Changing a nanobody against BUD32

The target is the EKC/KEOPS complex subunit BUD32 from leotiomyceta.

Target sequence: MSMTLLGRGANGTVYQLTPFIAVKIARTGPYEEIDHLHEQKVFELLEEQDRIPFLIESFYRTPLSTFLELADEGSVAQHLNRYQERLGPQVLRVTEHLEPLTIRRWMAQLCLAAAGLERIGLTHGDIRPHNMLLDKEWDLKLSDFDRAIGMGEDIPVLTEPFGRRLHDGEDGVSGTYGKSGAHTETFAIGSVFYTLLRGHEPYETERWGRDHDIILMDKFENK

Starting nanobody, numbered sequentially along the chain: QVQLVETGGGLVQAGGSLRLSCVASGGNFDVAVMGWFRQAPGKERDFVAGIIFSNGKKYYQDSVKGRFTISRDNAKNTVYLQMNSLKPEDTAVYYCKARVVLLTPLNLIIRVWGRGTLVTVSS

Folding the sequences together gives this model.
Amino acid sequence: MSMTLLGRGANGTVYQLTPFIAVKIARTGPYEEIDHLHEQKVFELLEEQDRIPFLIESFYRTPLSTFLELADEGSVAQHLNRYQERLGPQVLRVTEHLEPLTIRRWMAQLCLAAAGLERIGLTHGDIRPHNMLLDKEWDLKLSDFDRAIGMGEDIPVLTEPFGRRLHDGEDGVSGTYGKSGAHTETFAIGSVFYTLLRGHEPYETERWGRDHDIILMDKFENK
Amino acid sequence: QVQLVETGGGLVQAGGSLRLSCVASGGNFDVAVMGWFRQAPGKERDFVAGIIFSNGKKYYQDSVKGRFTISRDNAKNTVYLQMNSLKPEDTAVYYCKARVVLLTPLNLIIRVWGRGTLVTVSS
């Protein structure tokens, strides 16, 4: 059976298997294989709970493969990209904006998904448009649970600008991401809202070049 | 809170050897994987070697195969990296990285980094 590549990630590669099924195949490597297992544990935990709306669902898993519902319309990030003129990492111009009702709908769905995870003691840990997949009705299917952790756990990795480092004077160690909780998920959701409204990520219209991560960290610290 | 502590770094002549150790401690957990990354000045942090604690399967970056050996001690939650035939190109800060399974009702796997230990290989 021929499989169409849908995406590549840090711990897995996703293919379309049938018109209704996607499969994520673990990447080779000790951390990648364990991260794949971690996402599978999250799916198992979710199956033991009342259904949380607007999350991507898995229905079958093997040690190296996770079978998922197909999100026919791709990611919110892919749709935003169609409306951007770019020079490398810099967005030069946003050519078209999402309808306000669409933004409101997706933000409501995102908030419901995040609230459901919070109810069972989890944070998603990687909320951003790349992980906001869309089904054929254009409803949200929040995906990629490999960074999900229990509330109150130290955050080892985040993707800026959907997460930020702590500043001097905040509780915790300056320069780290701190502990997971409603506040870290709310920050990510806020950055998503900005991105949907503006058609680009915070600070993406600036020319940062090779210093992108350093410059982004400095801008968050000065706010 | 689970933490990783690296030891064994230092200055060594080219052709020499060092042995790094990393101990995971703090809390109630099982180790799933431990390993080593390194970061040379001005470069990104690169994978060096890793080992799955349940079955002992080992992984190496191509440039260190045959020279570096990773091993584990499950009882001590410790990973070792024996570095032989060291070259100036091996000079870097070496970081321990782990995935640990928290022994809580959620039973989730978390990511932990160590502080790093400097290895300098002089010519």
């Amino acid at each position: 059976m021929s499989m169409t590549l849908l995406g590549r990630g840090a711990n897995g590669t996703v293919y379309q298997l049938t018109p209704f099924i996607a499969v994520k195949i673990a990447r080779t490597g000790p951390y990648e294989e364990i991260d794949h297992l971690h996402e599978q544990k999250v799916f198992e935990l979710l199956e033991e709970q009342d259904r949380i709306p607007f999350l991507i669902e898995s229905f079958y898993r093997t040690p190296l493969s996770t079978f998922l519902e197909l999100a026919d319309e791709g990611s919110v990030a892919q749709h935003l990209n169609r409306y951007q003129e770019r020079l490398g990492p810099q967005v030069l111009r946003v050519t078209e904006h999402l309808e306000p009702l669409t933004i409101r709908r997706w933000m409501a769905q995102l908030c419901l998904a995040a609230a459901g995870l919070e109810r069972i003691g989890l944070t998603h840990g990687d909320i951003r448009p790349h992980n906001m997949l869309l089904d054929k009705e254009w409803d949200l299917k929040l995906s990629d649970f490999d960074r999900a952790i229990g509330m109150g756990e130290d955050i080892p990795v985040l993707t800026e600008p959907f997460g930020r480092r702590l500043h001097d004077g905040e509780d915790g160690v300056s320069g780290t991401y701190g502990k997971s909780g409603a506040h870290t998920e709310t920050f990510a959701i806020g950055s998503v809202f900005y991105t949907l409204l503006r058609g680009h990520e915070p600070y993406e219209t600036e020319r940062w070049g090779r210093d992108h991560d350093i410059i982004l960290m400095d801008k968050f610290e000065n706010k | 809170q689970v933490q990783l502590v690296e030891t064994g770094g230092g200055l060594v002549q080219a052709g020499g050897s060092l042995r790094l150790s990393c101990v995971a401690s703090g809390g109630n957990f099982d180790v799933a994987v431990m390993g080593w990354f390194r970061q040379a000045p001005g470069k990104e942090r690169d994978f060096v070697a890793g080992i799955i604690f349940s079955n002992g399967k080992k992984y190496y970056q191509d440039s260190v195969k045959g020279r570096f050996t990773i091993s584990r001690d499950n009882a001590k939650n410790t990973v070792y990296l024996q570095m032989n035939s060291l070259k100036p190109e091996d000079t870097a800060v070496y970081y321990c990285k782990a995935r640990v399974v928290l022994l809580t009702p959620l039973n989730l796997i978390i990511r932990v980094w160590g502080r790093g230990t400097l290895v300098t290989v002089s010519s």

All structures and outcomes here are computed, so each verdict reflects a predicted interface and no affinity has been measured.

1. G50I and L102I together underperform the starting design in silico by a wide margin. The binder's Gly50 (CDR2) only grazes target Pro30, and its Leu102 (CDR3) only grazes target Glu153. The variant cannot be placed on the target with confidence. A branched side chain may not fit where glycine had none, but the two changes are not tested apart. The starting design remains the template, the best so far.

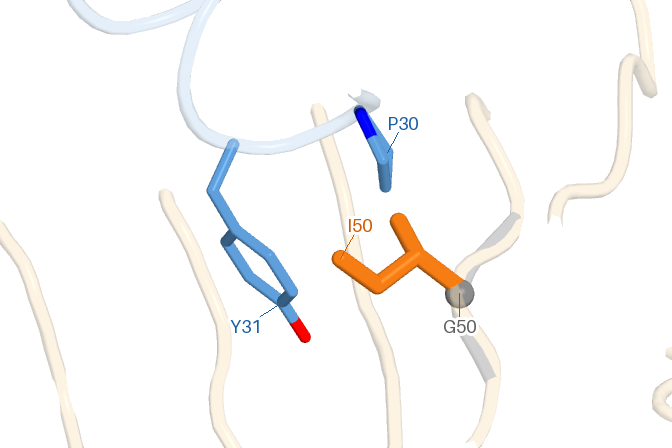
G50I, overlaid on the template's pose near target Pro30 and Tyr31, with the old side chain in gray, the new one in orange and target residues in blue. In every panel, a dashed line is a polar contact in that particular model; some don't hold up in repeat predictions, and the text doesn't count them.

2. V33A has a positive predicted effect and becomes the template. In CDR1, the binder's Val33 lies against Pro30, Tyr31 and Ile34 on a target helix, whereas alanine keeps only the Pro30 contact. A better result from less contact suggests a tight spot, where a smaller side chain lets the surrounding residues settle.

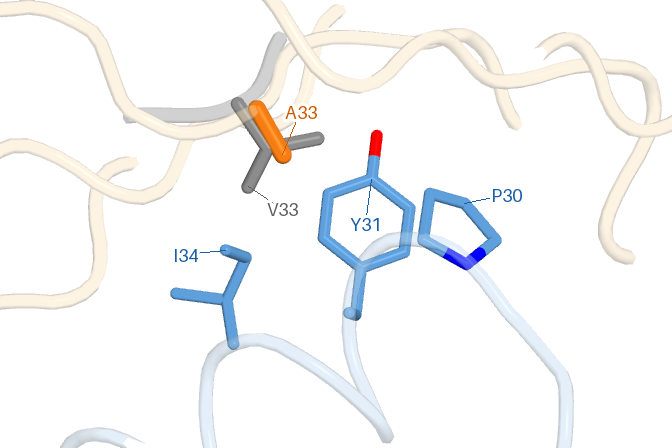
V33A beside target Pro30, Tyr31 and Ile34.

3. For R111V, the predicted effect is strongly negative, and the change is dropped. The binder's Arg111, in CDR3, forms salt bridges with target Asp35 and Asp146 and rests on Pro156, although it also sits near the like charge of target Arg147. With valine there is no reliable pose. This acidic patch probably needs the reach and positive charge that a short hydrocarbon side chain lacks.

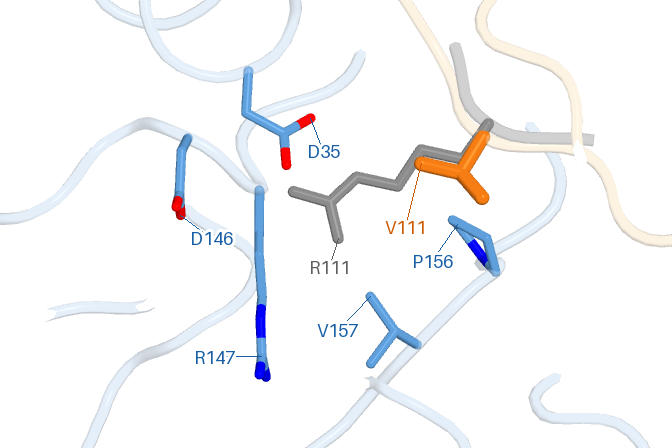
R111V with target Asp35, Asp146, Arg147, Pro156 and Val157.

4. L108H badly underperforms the template in silico and is discarded. The binder's Leu108, also in CDR3, nestles against target His38 and Ile149, between a helix and a loop. The histidine variant yields no trustworthy complex. A flexible, nonpolar side chain likely suits this space better than a flat, polar ring that needs hydrogen-bond partners.

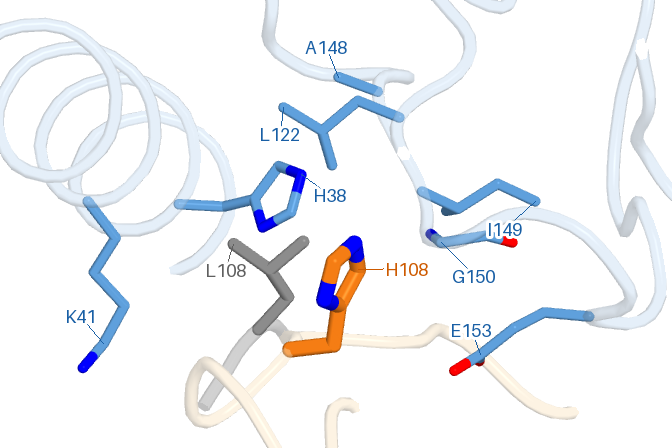
L108H, overlaid on the template's pose, among target residues including His38, Leu122 and Ile149.

5. R99H and T104N, both in CDR3, outperform the template in silico and are carried forward. Like the arginine it replaces, binder His99 contacts target Tyr31 and Ile34, but it trades a salt bridge with Asp35 for a hydrogen bond. Binder Thr104 has no consistent partner, and Asn104 just brushes target Glu153. Elsewhere, the binder's Ala33, Tyr59 and Leu108 gain packing against target Tyr31, Glu33 and Leu45, respectively. The interface may be seating more snugly, though neither change can take the credit alone.

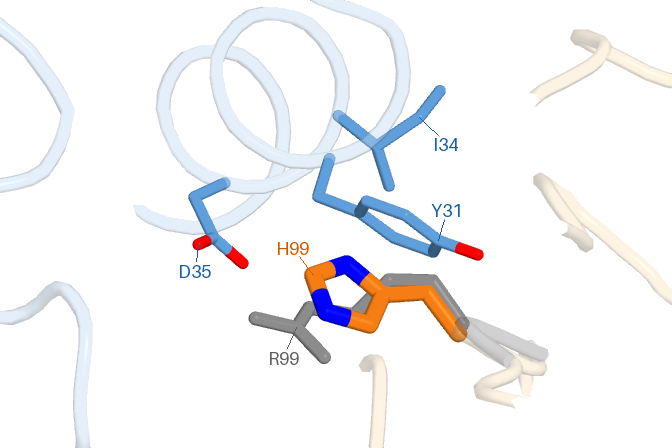
R99H next to target Tyr31, Ile34 and Asp35.

6. The predicted effect of Y59V is negative, so tyrosine stays. The binder's Tyr59, in CDR2, spreads over target Gly29, Pro30 and Glu33 and hydrogen bonds to Glu33. Valine reaches only Pro30. Binder Ala33 also loses target Pro30, and binder Leu108 loses target Leu45. Tyrosine's broad ring and polar tip seem well matched to this junction of loop and helix.

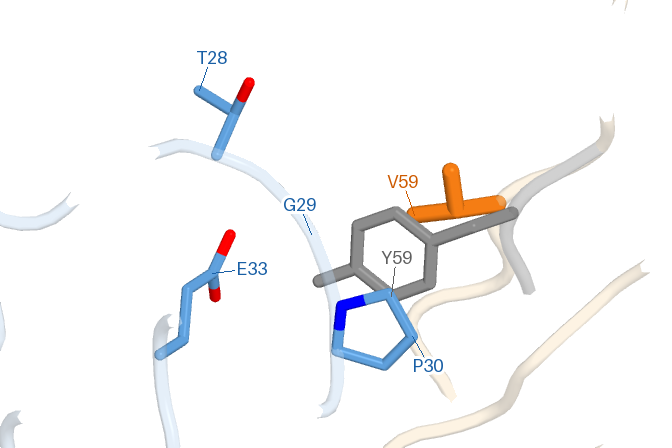
Y59V with target Thr28, Gly29, Pro30 and Glu33.

7. With A32Y, the design underperforms severely in silico, and the template is unchanged. The binder's Ala32, in CDR1, sits against target Ile34, and the tyrosine variant has no dependable pose. The likely reason is space, since a methyl group already reaches the helix and an aromatic ring needs much more room.

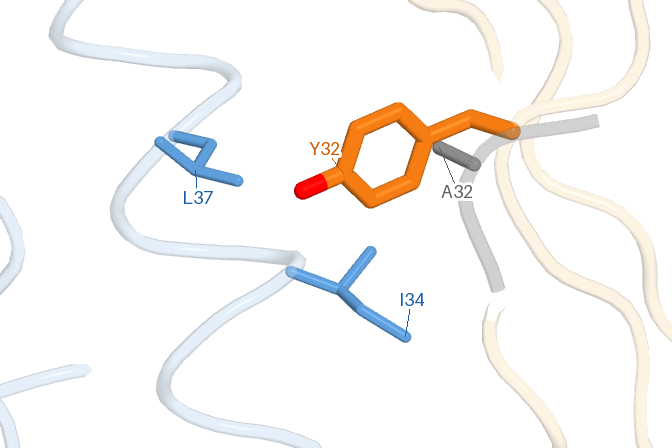
A32Y near target Ile34 and Leu37.

8. Y59R combined with A98R has a large negative predicted effect, and neither is kept. The first removes the binder ring that covers target Gly29, Pro30 and Glu33. The second puts a long, charged side chain in CDR3 where alanine only skims target Tyr31. Arginine at 59 could in principle pair with Glu33, but no convincing complex emerges. Either change, or both, could be responsible.

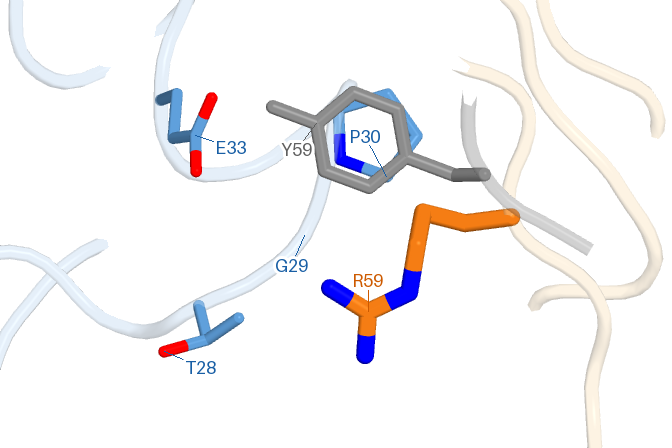
Y59R beside target Thr28, Gly29, Pro30 and Glu33.

9. I51T performs about the same as the template in silico and is not adopted. Isoleucine and threonine at this CDR2 position both make only marginal contact with target Pro30, which may explain why added polarity matters so little. Binder Tyr59 picks up target Thr28, and binder Asn107 gains a backbone hydrogen bond with target Lys41, without a net benefit.

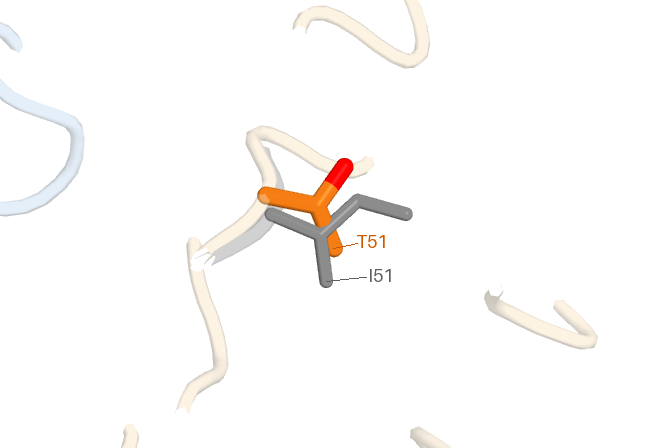
I51T, with no target residue close enough to be drawn.

10. The predicted effect of K57N with I109G is sharply negative, leaving the template in place. The binder's Lys57 (CDR2) is only loosely in touch with target Glu33. Its Ile109 (CDR3) lies along target Ile34 and His38 and makes a backbone hydrogen bond with His38. The variant finds no credible pose. Glycine removes nonpolar packing and can loosen a loop, making I109G the likelier cause, though this trial does not isolate it.

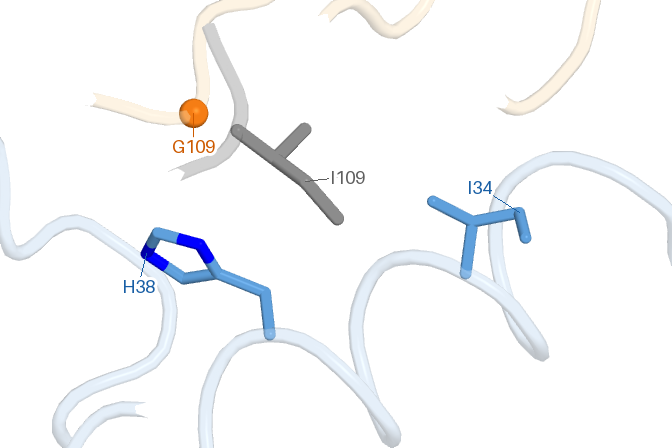
I109G, overlaid on the template's pose, with target Ile34 and His38.

11. A33I underperforms in silico, and alanine is retained. Binder Ile33 keeps alanine's contacts with target Pro30 and Tyr31 and adds Ile34. Its neighbors lose out, however: binder Ala32 comes off target Ile34, while binder Phe47 and Ile52 come off target Pro30. The larger side chain appears to prop the surfaces apart.

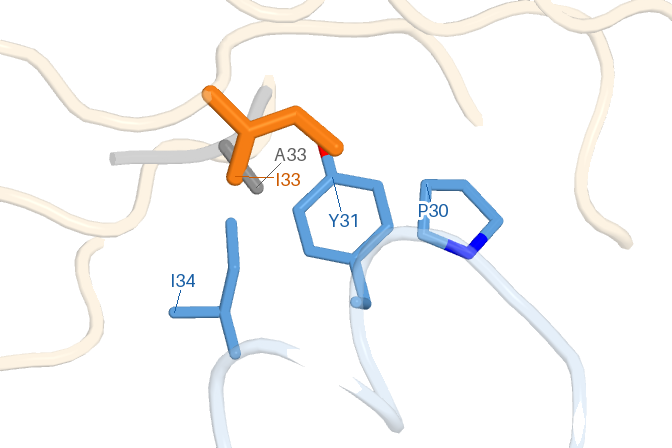
A33I against target Pro30, Tyr31 and Ile34.

12. For I51V, the predicted effect is neutral, so the template keeps isoleucine. Binder Val51 remains at the fringe of target Pro30, and binder Tyr59 again gains target Thr28. Together with the threonine result, this suggests that position 51 contributes little directly and tolerates modest changes.

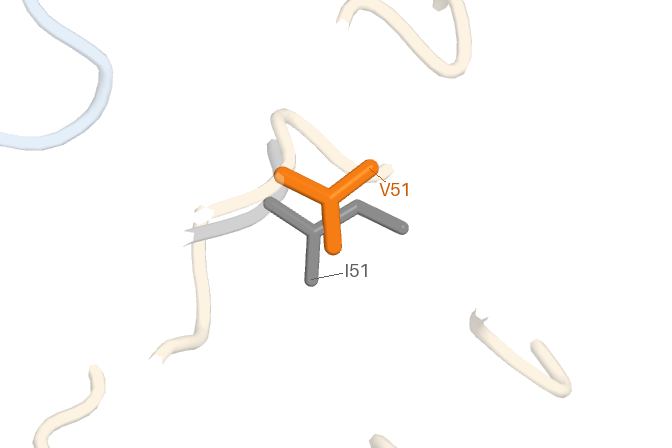
I51V, with no target residue near enough to appear.

13. A33L falls far behind the template, underperforming in silico, and is set aside. Binder Leu33 touches target Pro30, Tyr31 and Ile34, but the binder's Ala32, Ile52 and Tyr59 lose target Ile34, Pro30 and Gly29, respectively. A new contact between binder Gln1 and target Asp154 does not compensate. Valine, isoleucine and leucine all reach Ile34 and all fare worse than alanine, which points to crowding.

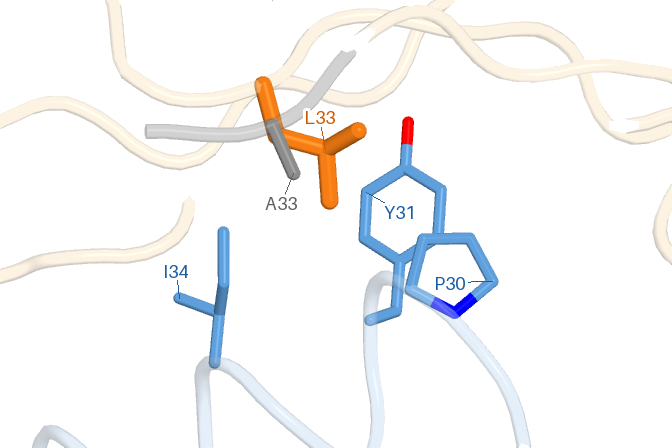
A33L alongside target Pro30, Tyr31 and Ile34.

14. I110Q outperforms the template in silico and replaces it. Neither isoleucine nor glutamine at this CDR3 position makes lasting contact with the target, so direct contacts do not explain the gain. Nearby, binder Leu106 now rests on target Leu122, which may reflect a small adjustment of the loop.

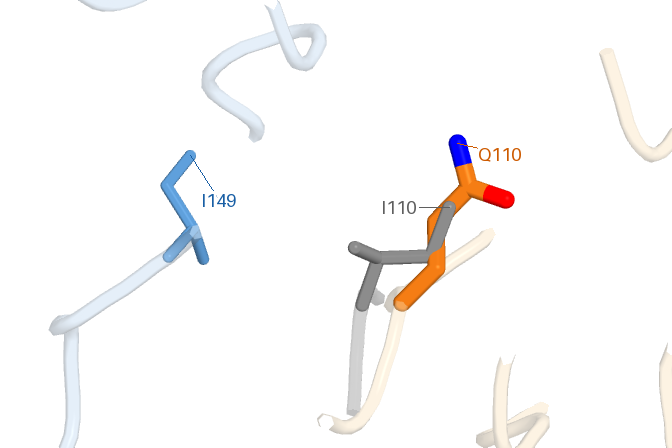
I110Q near target Ile149.

15. A32W with Y59T has a strongly negative predicted effect, and both are rejected. In the template, binder Ala32 meets target Ile34, while binder Tyr59 covers target Thr28, Gly29, Pro30 and Glu33 and hydrogen bonds to Glu33. The variant's placement is too uncertain to interpret. Each change echoes an earlier loss, a bulky ring at 32 and a short side chain at 59, but their shares cannot be separated.

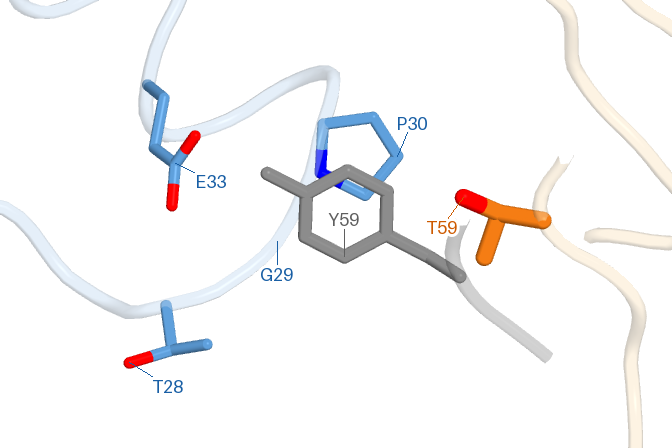
Y59T with target Thr28, Gly29, Pro30 and Glu33.

The best design overall comes from trial 14 and carries V33A, R99H, T104N and I110Q. It far outperforms the starting nanobody in silico, although its predicted interface is only moderately confident.

Final sequence: QVQLVETGGGLVQAGGSLRLSCVASGGNFDVAAMGWFRQAPGKERDFVAGIIFSNGKKYYQDSVKGRFTISRDNAKNTVYLQMNSLKPEDTAVYYCKAHVVLLNPLNLIQRVWGRGTLVTVSS

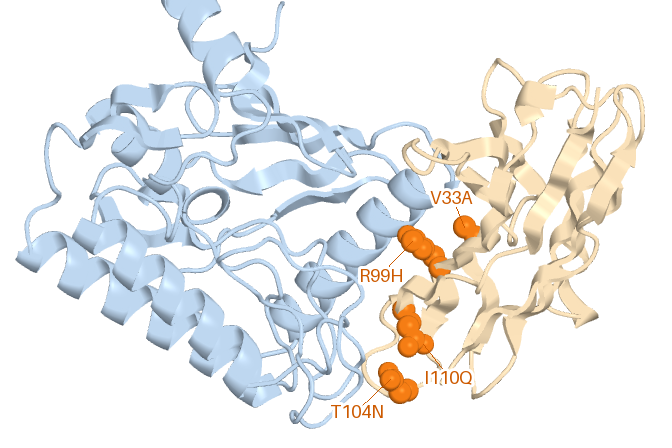
The final complex, with the target in pale blue, the binder in pale orange and the side chains that differ from the start as orange spheres.

The predictions favor a binder that fits closely around the target helix bearing Pro30, Tyr31, Ile34 and His38. Binder positions 32 and 33 do best as alanine, apparently leaving room for their neighbors. The binder's Phe37, Phe47 and Ile52 supply nonpolar packing around target Pro30 and Tyr31, and its Gly35 and Lys97 make backbone hydrogen bonds with Tyr31, though none of these was varied. At binder position 59, tyrosine is preferred, with a ring to cover the start of the helix and a hydroxyl for target Glu33.

In CDR3, the predictions favor nonpolar side chains at 108 and probably 109, facing target Ile34, His38, Leu45 and Ile149. They also favor a long, positive side chain at 111 for the patch around target Asp35 and Asp146. Binder His99, which hydrogen bonds to target Asp35, is supported only together with Asn104. Glutamine is preferred at 110 for unclear reasons, and 51 is tolerant.

The changes to avoid, by these predictions, are added bulk at 32 or 33, a short side chain at 59, histidine at 108 and an uncharged valine at 111. An extra contact at one position is a poor trade when it costs the neighboring residues theirs.